The target is the copper-sensing transcriptional repressor CsoR from Eubacteriales, or possibly one domain of it.

Target sequence: MEQKKQIQTRLKKIEGQIKGIEKMIENDMCCKDVLIQIAAVRAAVNKVGGLMIQNYAKTCLFEEGDTRCKNDKIESLVSTLTMFLK

Starting minibinder sequence: DIKKFLKKLKKMSKKTRQKVLLRKLREMTKELEEEIKEKKKNKNKKNIDLLVKVLFKIEKKVAEDPDPDNQDLLASIYAILYELIKKLIN

Predicted structure:
């Protein structure tokens, strides 16, 4: 739950950063300045994704009661991690 | 403990910390592979093999990414997967 609030706060900051990029484009700011801000948003989104993957992996590790369900969750976790780490 | 290890790395240069971190992760993966070999029969063998592949992907990403913050995040994910694999081996 505490990490949920951290993720939500980070997402709100990203929202503001994206709105700022929209204004930069509206004001015809140069591509270099816009790309710098896009890179900052990419890094911020990547950090959120990492935190969410940590939560997903912890849930898979510690909420197991049924071996069959555990194996299915592990396969899904691997697929998700493989996509994220591409 | 990977958190304690990462804290020690903060005093190093970017290039040195990357090399030291990568060496540590590779050592941990080697230890897991040896433990997996000792447990010939395991119903979780398929899932363990898949997770080990993810550990190798993380090692590759750590080697390719010069940003220490990204490296630390990858190491944290590695540590969680390491513990999951240890549970599946038992």
């Amino acid at each position: 739950m505490e990490q949920k609030k951290q993720i939500q706060t980070r997402l709100k900051k990203i929202e503001g950063q994206i709105k700022g990029i929209e204004k930069m484009i509206e004001n015809d700011m140069c591509c270099k300045d816009v790309l710098i801000q896009i890179a900052a948003v990419r890094a911020a989104v990547n950090k959120v994704g990492g935190l969410m993957i940590q939560n997903y992996a912890k849930t898979c590790l510690f909420e197991e009661g049924d071996t069959r369900c555990k194996n299915d969750k592990i396969e899904s976790l691997v697929s998700t991690l493989t996509m994220f780490l591409k | 403990d990977i958190k304690k290890f990462l804290k020690k790395l903060k005093k190093m240069s970017k290039k040195t910390r990357q090399k030291v971190l990568l060496r540590k992760l590779r050592e941990m993966t080697k230890e897991l592979e040896e433990e997996i070999k000792e447990k010939k029969k395991n119903k979780n063998k398929k899932n363990i093999d898949l997770l080990v592949k993810v550990l190798f992907k993380i090692e590759k990403k750590v080697a390719e990414d010069p940003d220490p913050d990204n490296q630390d995040l990858l190491a944290s994910i590695y540590a969680i997967l390491y513990e999951l694999i240890k549970k599946l081996i038992n």

Every structure and outcome here is a prediction model's view of the interface, not a laboratory result.

Trial 1 gives the binder phenylalanine in place of both Asn47 and Lys61 in helix 3, and glutamate in place of Ile80 in helix 4. The parent, the best design so far, is the starting sequence, which the model cannot place confidently, so the old residues have no known contacts. By the model, the mutant is less likely to bind. Its pose is also uncertain, leaving the loss unexplained.

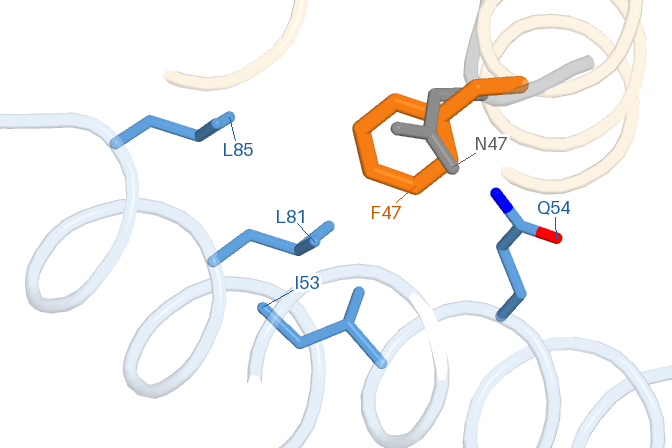
Phenylalanine in place of binder Asn47 with target Ile53, Gln54, Leu81 and Leu85, the old binder overlaid on the new pose (old side chain gray, new orange, target blue). Throughout, dashed lines are the polar contacts of just the one model drawn; the text goes by what most predictions agree on, which may be fewer bonds.

Trial 2 puts aspartate in place of loop residue Asn44 and, in helix 3, tyrosine in place of Leu51 and isoleucine in place of Val54. The predicted chance of binding falls. Both helix mutations add bulk, but no reliable pose shows whether that matters.

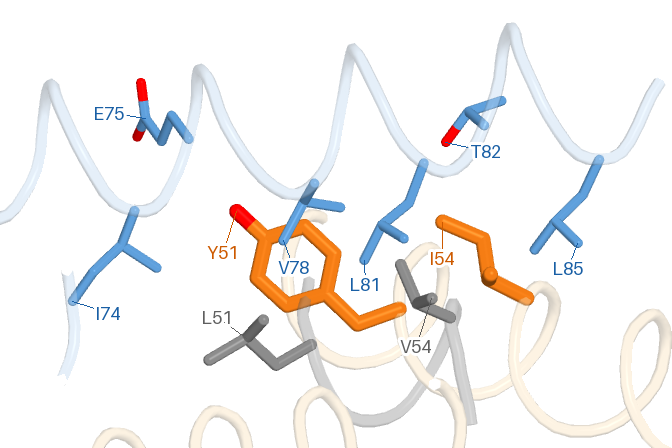
Isoleucine in place of binder Val54 and tyrosine in place of Leu51, with target Ile74, Glu75, Val78 and Leu81.

Trial 3 alters helix 4, with phenylalanine in place of both Leu74 and Leu84, and asparagine in place of Leu81. The model finds binding about as likely as before and still settles on no pose.

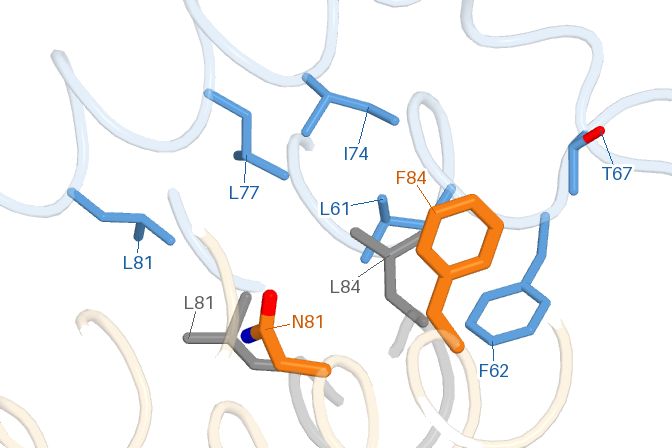
Phenylalanine in place of binder Leu84 and asparagine in place of Leu81, with target Leu61, Phe62, Ile74 and Leu77.

Trial 4 combines tyrosine in place of Asn47, glutamate in place of Val54 and, in helix 4, phenylalanine in place of Lys87. Binding becomes less likely in the model, with no dependable contacts to say why.

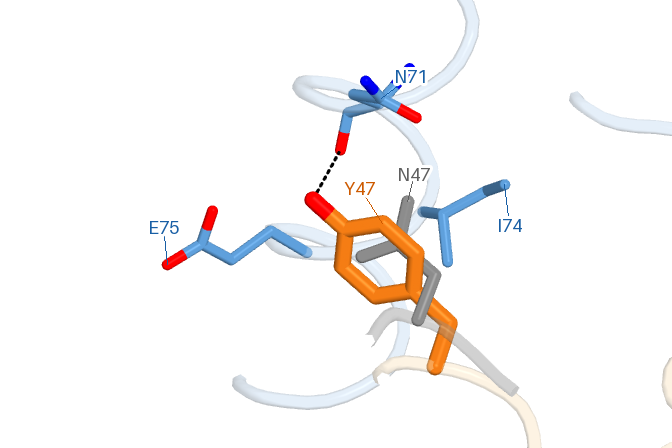
Tyrosine in place of binder Asn47, with target Asn71, Ile74 and Glu75.

Trial 5 has leucine in place of loop residue Lys43 and, in helix 3, alanine in place of Leu50 and lysine in place of Val54. This design is predicted to be less likely to bind, and its placement stays unresolved. Either charge at position 54 has now accompanied a loss, though never as a lone mutation.

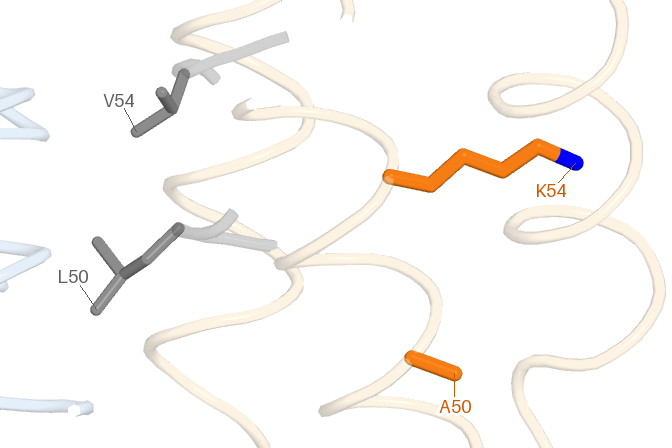
Lysine in place of binder Val54 and alanine in place of Leu50, with the old binder overlaid on the new pose and no target residue near enough to draw.

Trial 6 puts glycine in place of Lys43 and, in helix 4, methionine in place of Leu73 and lysine in place of Leu81. The modelled likelihood of binding drops. Losing leucines might loosen the binder's fold, but the uncertain pose cannot confirm this.

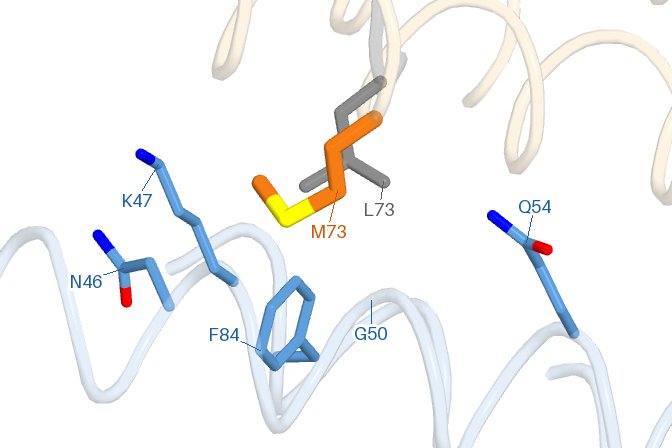
Methionine in place of binder Leu73, with target Asn46, Lys47, Gly50, Gln54 and Phe84.

Trial 7 brings lysine in place of Leu6 in helix 1, proline in place of Lys43 and methionine in place of Leu84. The predicted chance of binding hardly moves, and the parent is retained. Contacts do emerge, however: Met84 rests against target Cys60, Leu61 and Leu77, a nonpolar patch that plausibly suits its flexible side chain. Binder Lys6 and Pro43 make no lasting contact.

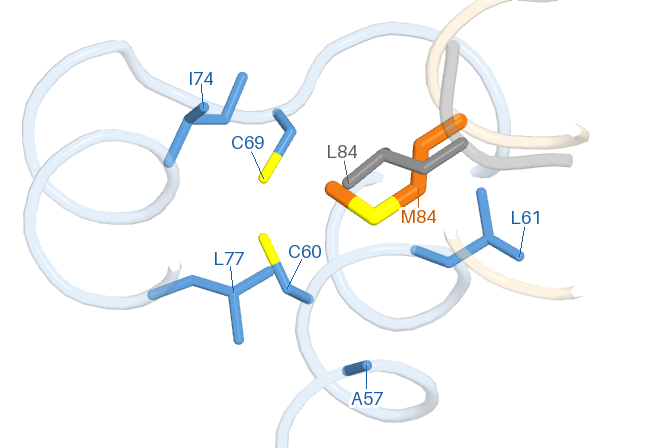
Methionine in place of binder Leu84, with target Ala57, Cys60, Leu61 and Leu77.

Trial 8 uses arginine in place of Lys43, alanine in place of Lys61 and, in helix 4, histidine in place of Glu83. By the model, binding is about equally likely, and there is no trustworthy pose to interpret.

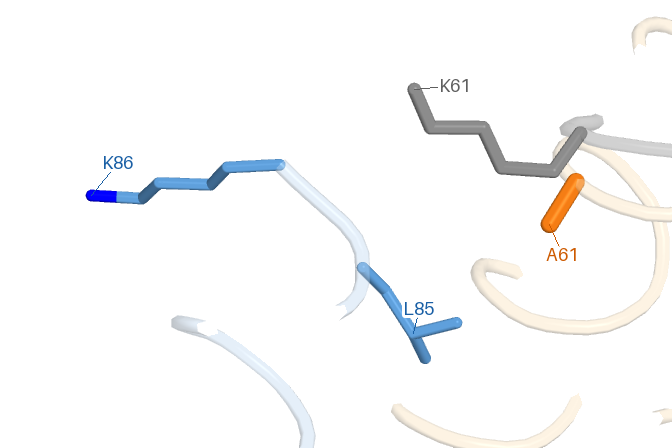
Alanine in place of binder Lys61, with target Leu85 and Lys86.

Trial 9 sets lysine in place of Asn47, aspartate in place of Lys61 and methionine in place of Lys87. The model considers the result less likely to bind. All three mutations alter charge, but their partners are unknown.

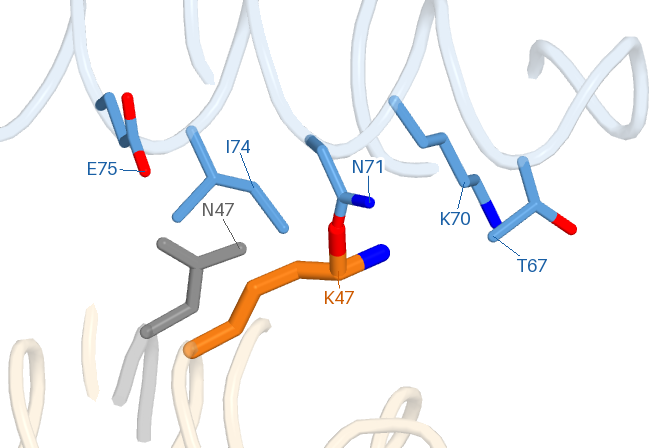
Lysine in place of binder Asn47, with target Lys70, Asn71, Ile74 and Glu75.

Trial 10 adds aromatic rings: tyrosine in place of both Asn47 and Lys87, and phenylalanine in place of Leu50. Binding is again predicted to be less likely. The extra ring surface yields no convincing pose.

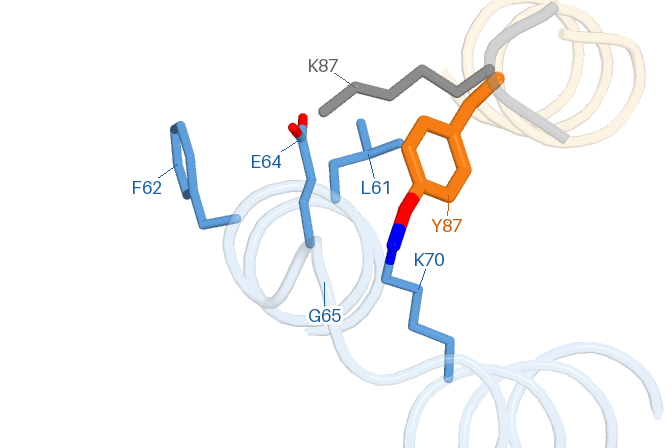
Tyrosine in place of binder Lys87, with target Leu61, Phe62, Glu64 and Lys70.

Trial 11 takes phenylalanine in place of Ile58 in helix 3, aspartate in place of Lys61 and arginine in place of Glu83. The computed chance of binding declines, with the pose still unsettled. Aspartate favors helices less than lysine does, which might contribute to both losses involving Asp61.

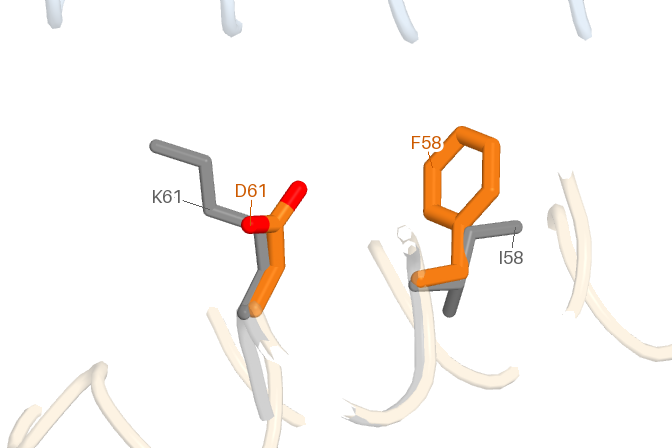
Aspartate in place of binder Lys61 and phenylalanine in place of Ile58, with the old binder overlaid on the new pose and no target residue within drawing range.

Trial 12 places tryptophan in place of both Leu50 and Ile58, and lysine in place of Leu88 in helix 4. The model rates this mutant less likely to bind and cannot position it firmly, so crowding by the large rings is only a guess.

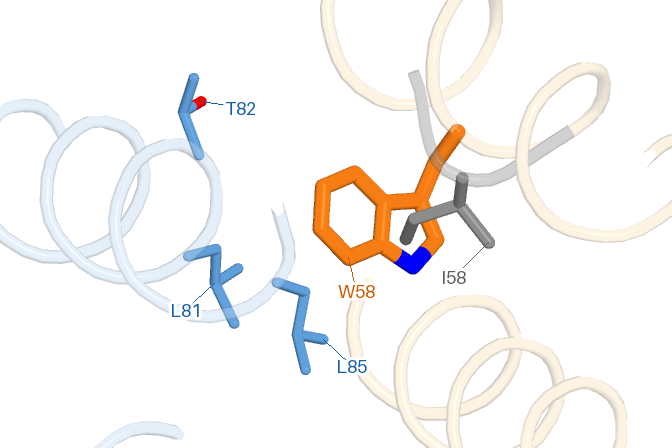
Tryptophan in place of binder Ile58, with target Leu81, Thr82 and Leu85.

Trial 13 has alanine in place of Val54 and methionine in place of Leu55 in helix 3, with valine in place of Ile85 in helix 4. By the model, this design is far more likely to bind, and it becomes the parent. Ala54 just grazes target Val78 and Leu81, while binder Met55 and Val85 keep no regular contact with the target. A small residue at 54 may let helix 3 lie closer, consistent with the losses for isoleucine, glutamate and lysine there. The other two mutations could instead help by adjusting the binder's own packing.

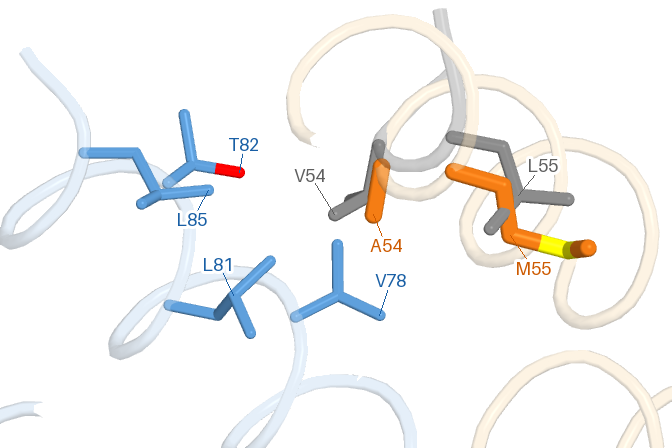
Alanine in place of binder Val54 and methionine in place of Leu55, with target Val78, Leu81, Thr82 and Leu85.

Trial 14 puts arginine in place of Lys46 in helix 3 and, in helix 4, glutamate in place of Asp69 and asparagine in place of Ser76. In the parent, Lys46 forms a salt bridge with target Glu75, Asp69 brushes target Lys47, and Ser76 lightly meets target Gln54. The predicted likelihood of binding is essentially unchanged, so the mutations are dropped. Arg46 and Asn76 repeat the old contacts, while the longer Glu69 bridges to target Arg10 and Lys47. Binder Asp67 also pairs with that lysine, and binder Ile77 replaces Ile58 against target Leu81. The added salt bridges may be too exposed to water to count for much.

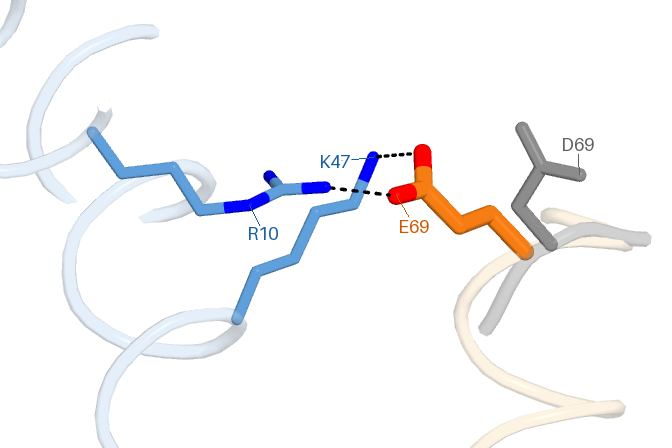
Glutamate in place of binder Asp69, with target Arg10 and Lys47.

Trial 15 changes helix 4, with phenylalanine in place of Asn70, methionine in place of Leu84 and arginine in place of Lys87. Beforehand, Asn70 only skims target Lys47, Leu84 lies against target Cys60 and Leu61, and Lys87 leans on Leu61 and hydrogen-bonds to its backbone. Binding becomes more likely in the model, and all three mutations carry forward.

Phe70 now packs against target Asn46 and Phe84, Met84 extends its patch to target Ala57 and Leu77, and Arg87 preserves the lysine's contacts. Helix 3 adjusts too: binder Ala54 takes over target Val78 from Leu50 and Leu51, and binder Lys57 moves from target Thr82 to Leu85, joined by binder Leu74. Broader nonpolar contact probably explains the gain, though Met84 came with no improvement in trial 7 and no mutation is tested alone.

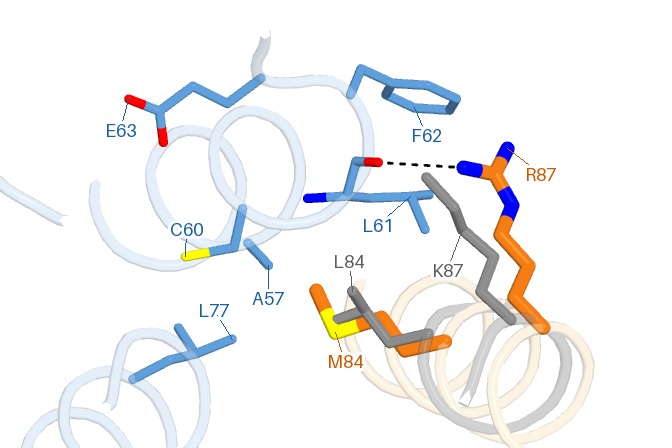
Methionine in place of binder Leu84 and arginine in place of Lys87, with target Ala57, Cys60, Leu61 and Leu77.

Trial 16 uses isoleucine in place of Asn47, glutamate in place of Asp69 and isoleucine in place of Leu73. In the parent, Asn47 sits against target Ile74, Asp69 scarcely reaches target Lys47, and Leu73 covers target Lys47, Gly50, Leu51 and Gln54. The model judges the mutant more likely to bind, and it is adopted.

Ile47 spans target Ile74 and Glu75, Glu69 again bridges to target Arg10 and Lys47, and Ile73 keeps the leucine's contacts except Gln54. Binder Ser76 loses a hydrogen bond to that glutamine. Binder Lys57 returns to target Thr82, Lys61 replaces it and Leu74 on target Leu85, and binder Asp67 meets target Lys47. A compact nonpolar side chain may suit position 47, where rings and lysine accompanied losses on the starting design. Since Glu69 brought no net gain in trial 14, the isoleucines or the combination may be responsible.

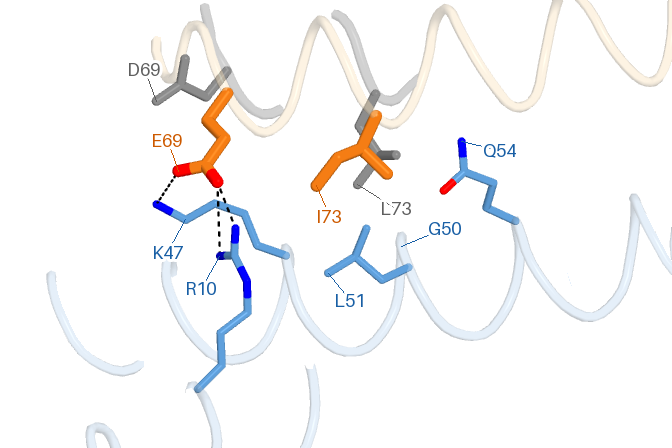
Isoleucine in place of binder Leu73 and glutamate in place of Asp69, with target Arg10, Lys47, Gly50, Leu51 and Gln54.

The best design overall carries the mutations of trials 13, 15 and 16. By the model, it has a confident interface and is far more likely to bind than the start.

Final sequence: DIKKFLKKLKKMSKKTRQKVLLRKLREMTKELEEEIKEKKKNKNKKIIDLLVKAMFKIEKKVAEDPDPEFQDILASIYAILYEMVKRLIN

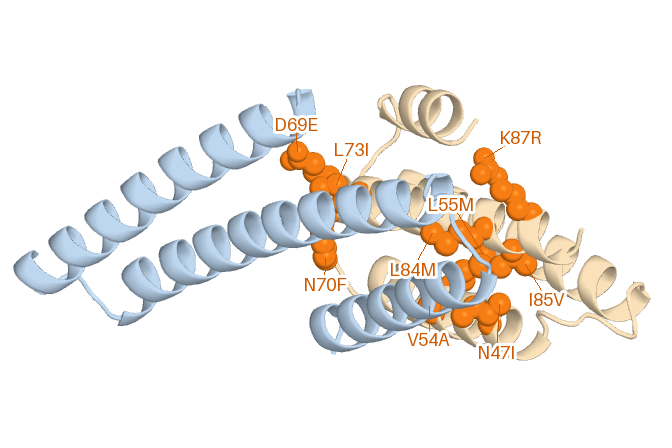
The final complex, with the target pale blue, the binder pale orange and side chains that differ from the start as orange spheres.

The predictions favor two binder helices presenting mostly nonpolar side chains. On helix 3, Ile47, Leu50 and Leu51 cover target Ile74 and Glu75, and a small Ala54 faces target Val78. Binder Ile58 meets target Leu81, while Lys57 and Lys61 lie against target Thr82 and Leu85.

On helix 4, the model favors an aromatic residue at 70 beside target Phe84, isoleucines at 73, 77 and 80 along the target's helix from Lys47 to Leu61, and methionine at 84 against target Ala57, Cys60, Leu61 and Leu77. Polar contacts flank this stretch: acidic Asp67 and Glu69 pair with target Lys47, Glu69 also reaches target Arg10, and basic Arg87 hydrogen-bonds to the backbone of target Leu61.

The predictions argue against larger or charged residues at binder position 54, rings at 47, 50, 51 or 58, acids at 61 or 80, and loss of the positive charge at 87. These cautions are tentative, because each comes from combined mutations in designs without a reliable pose.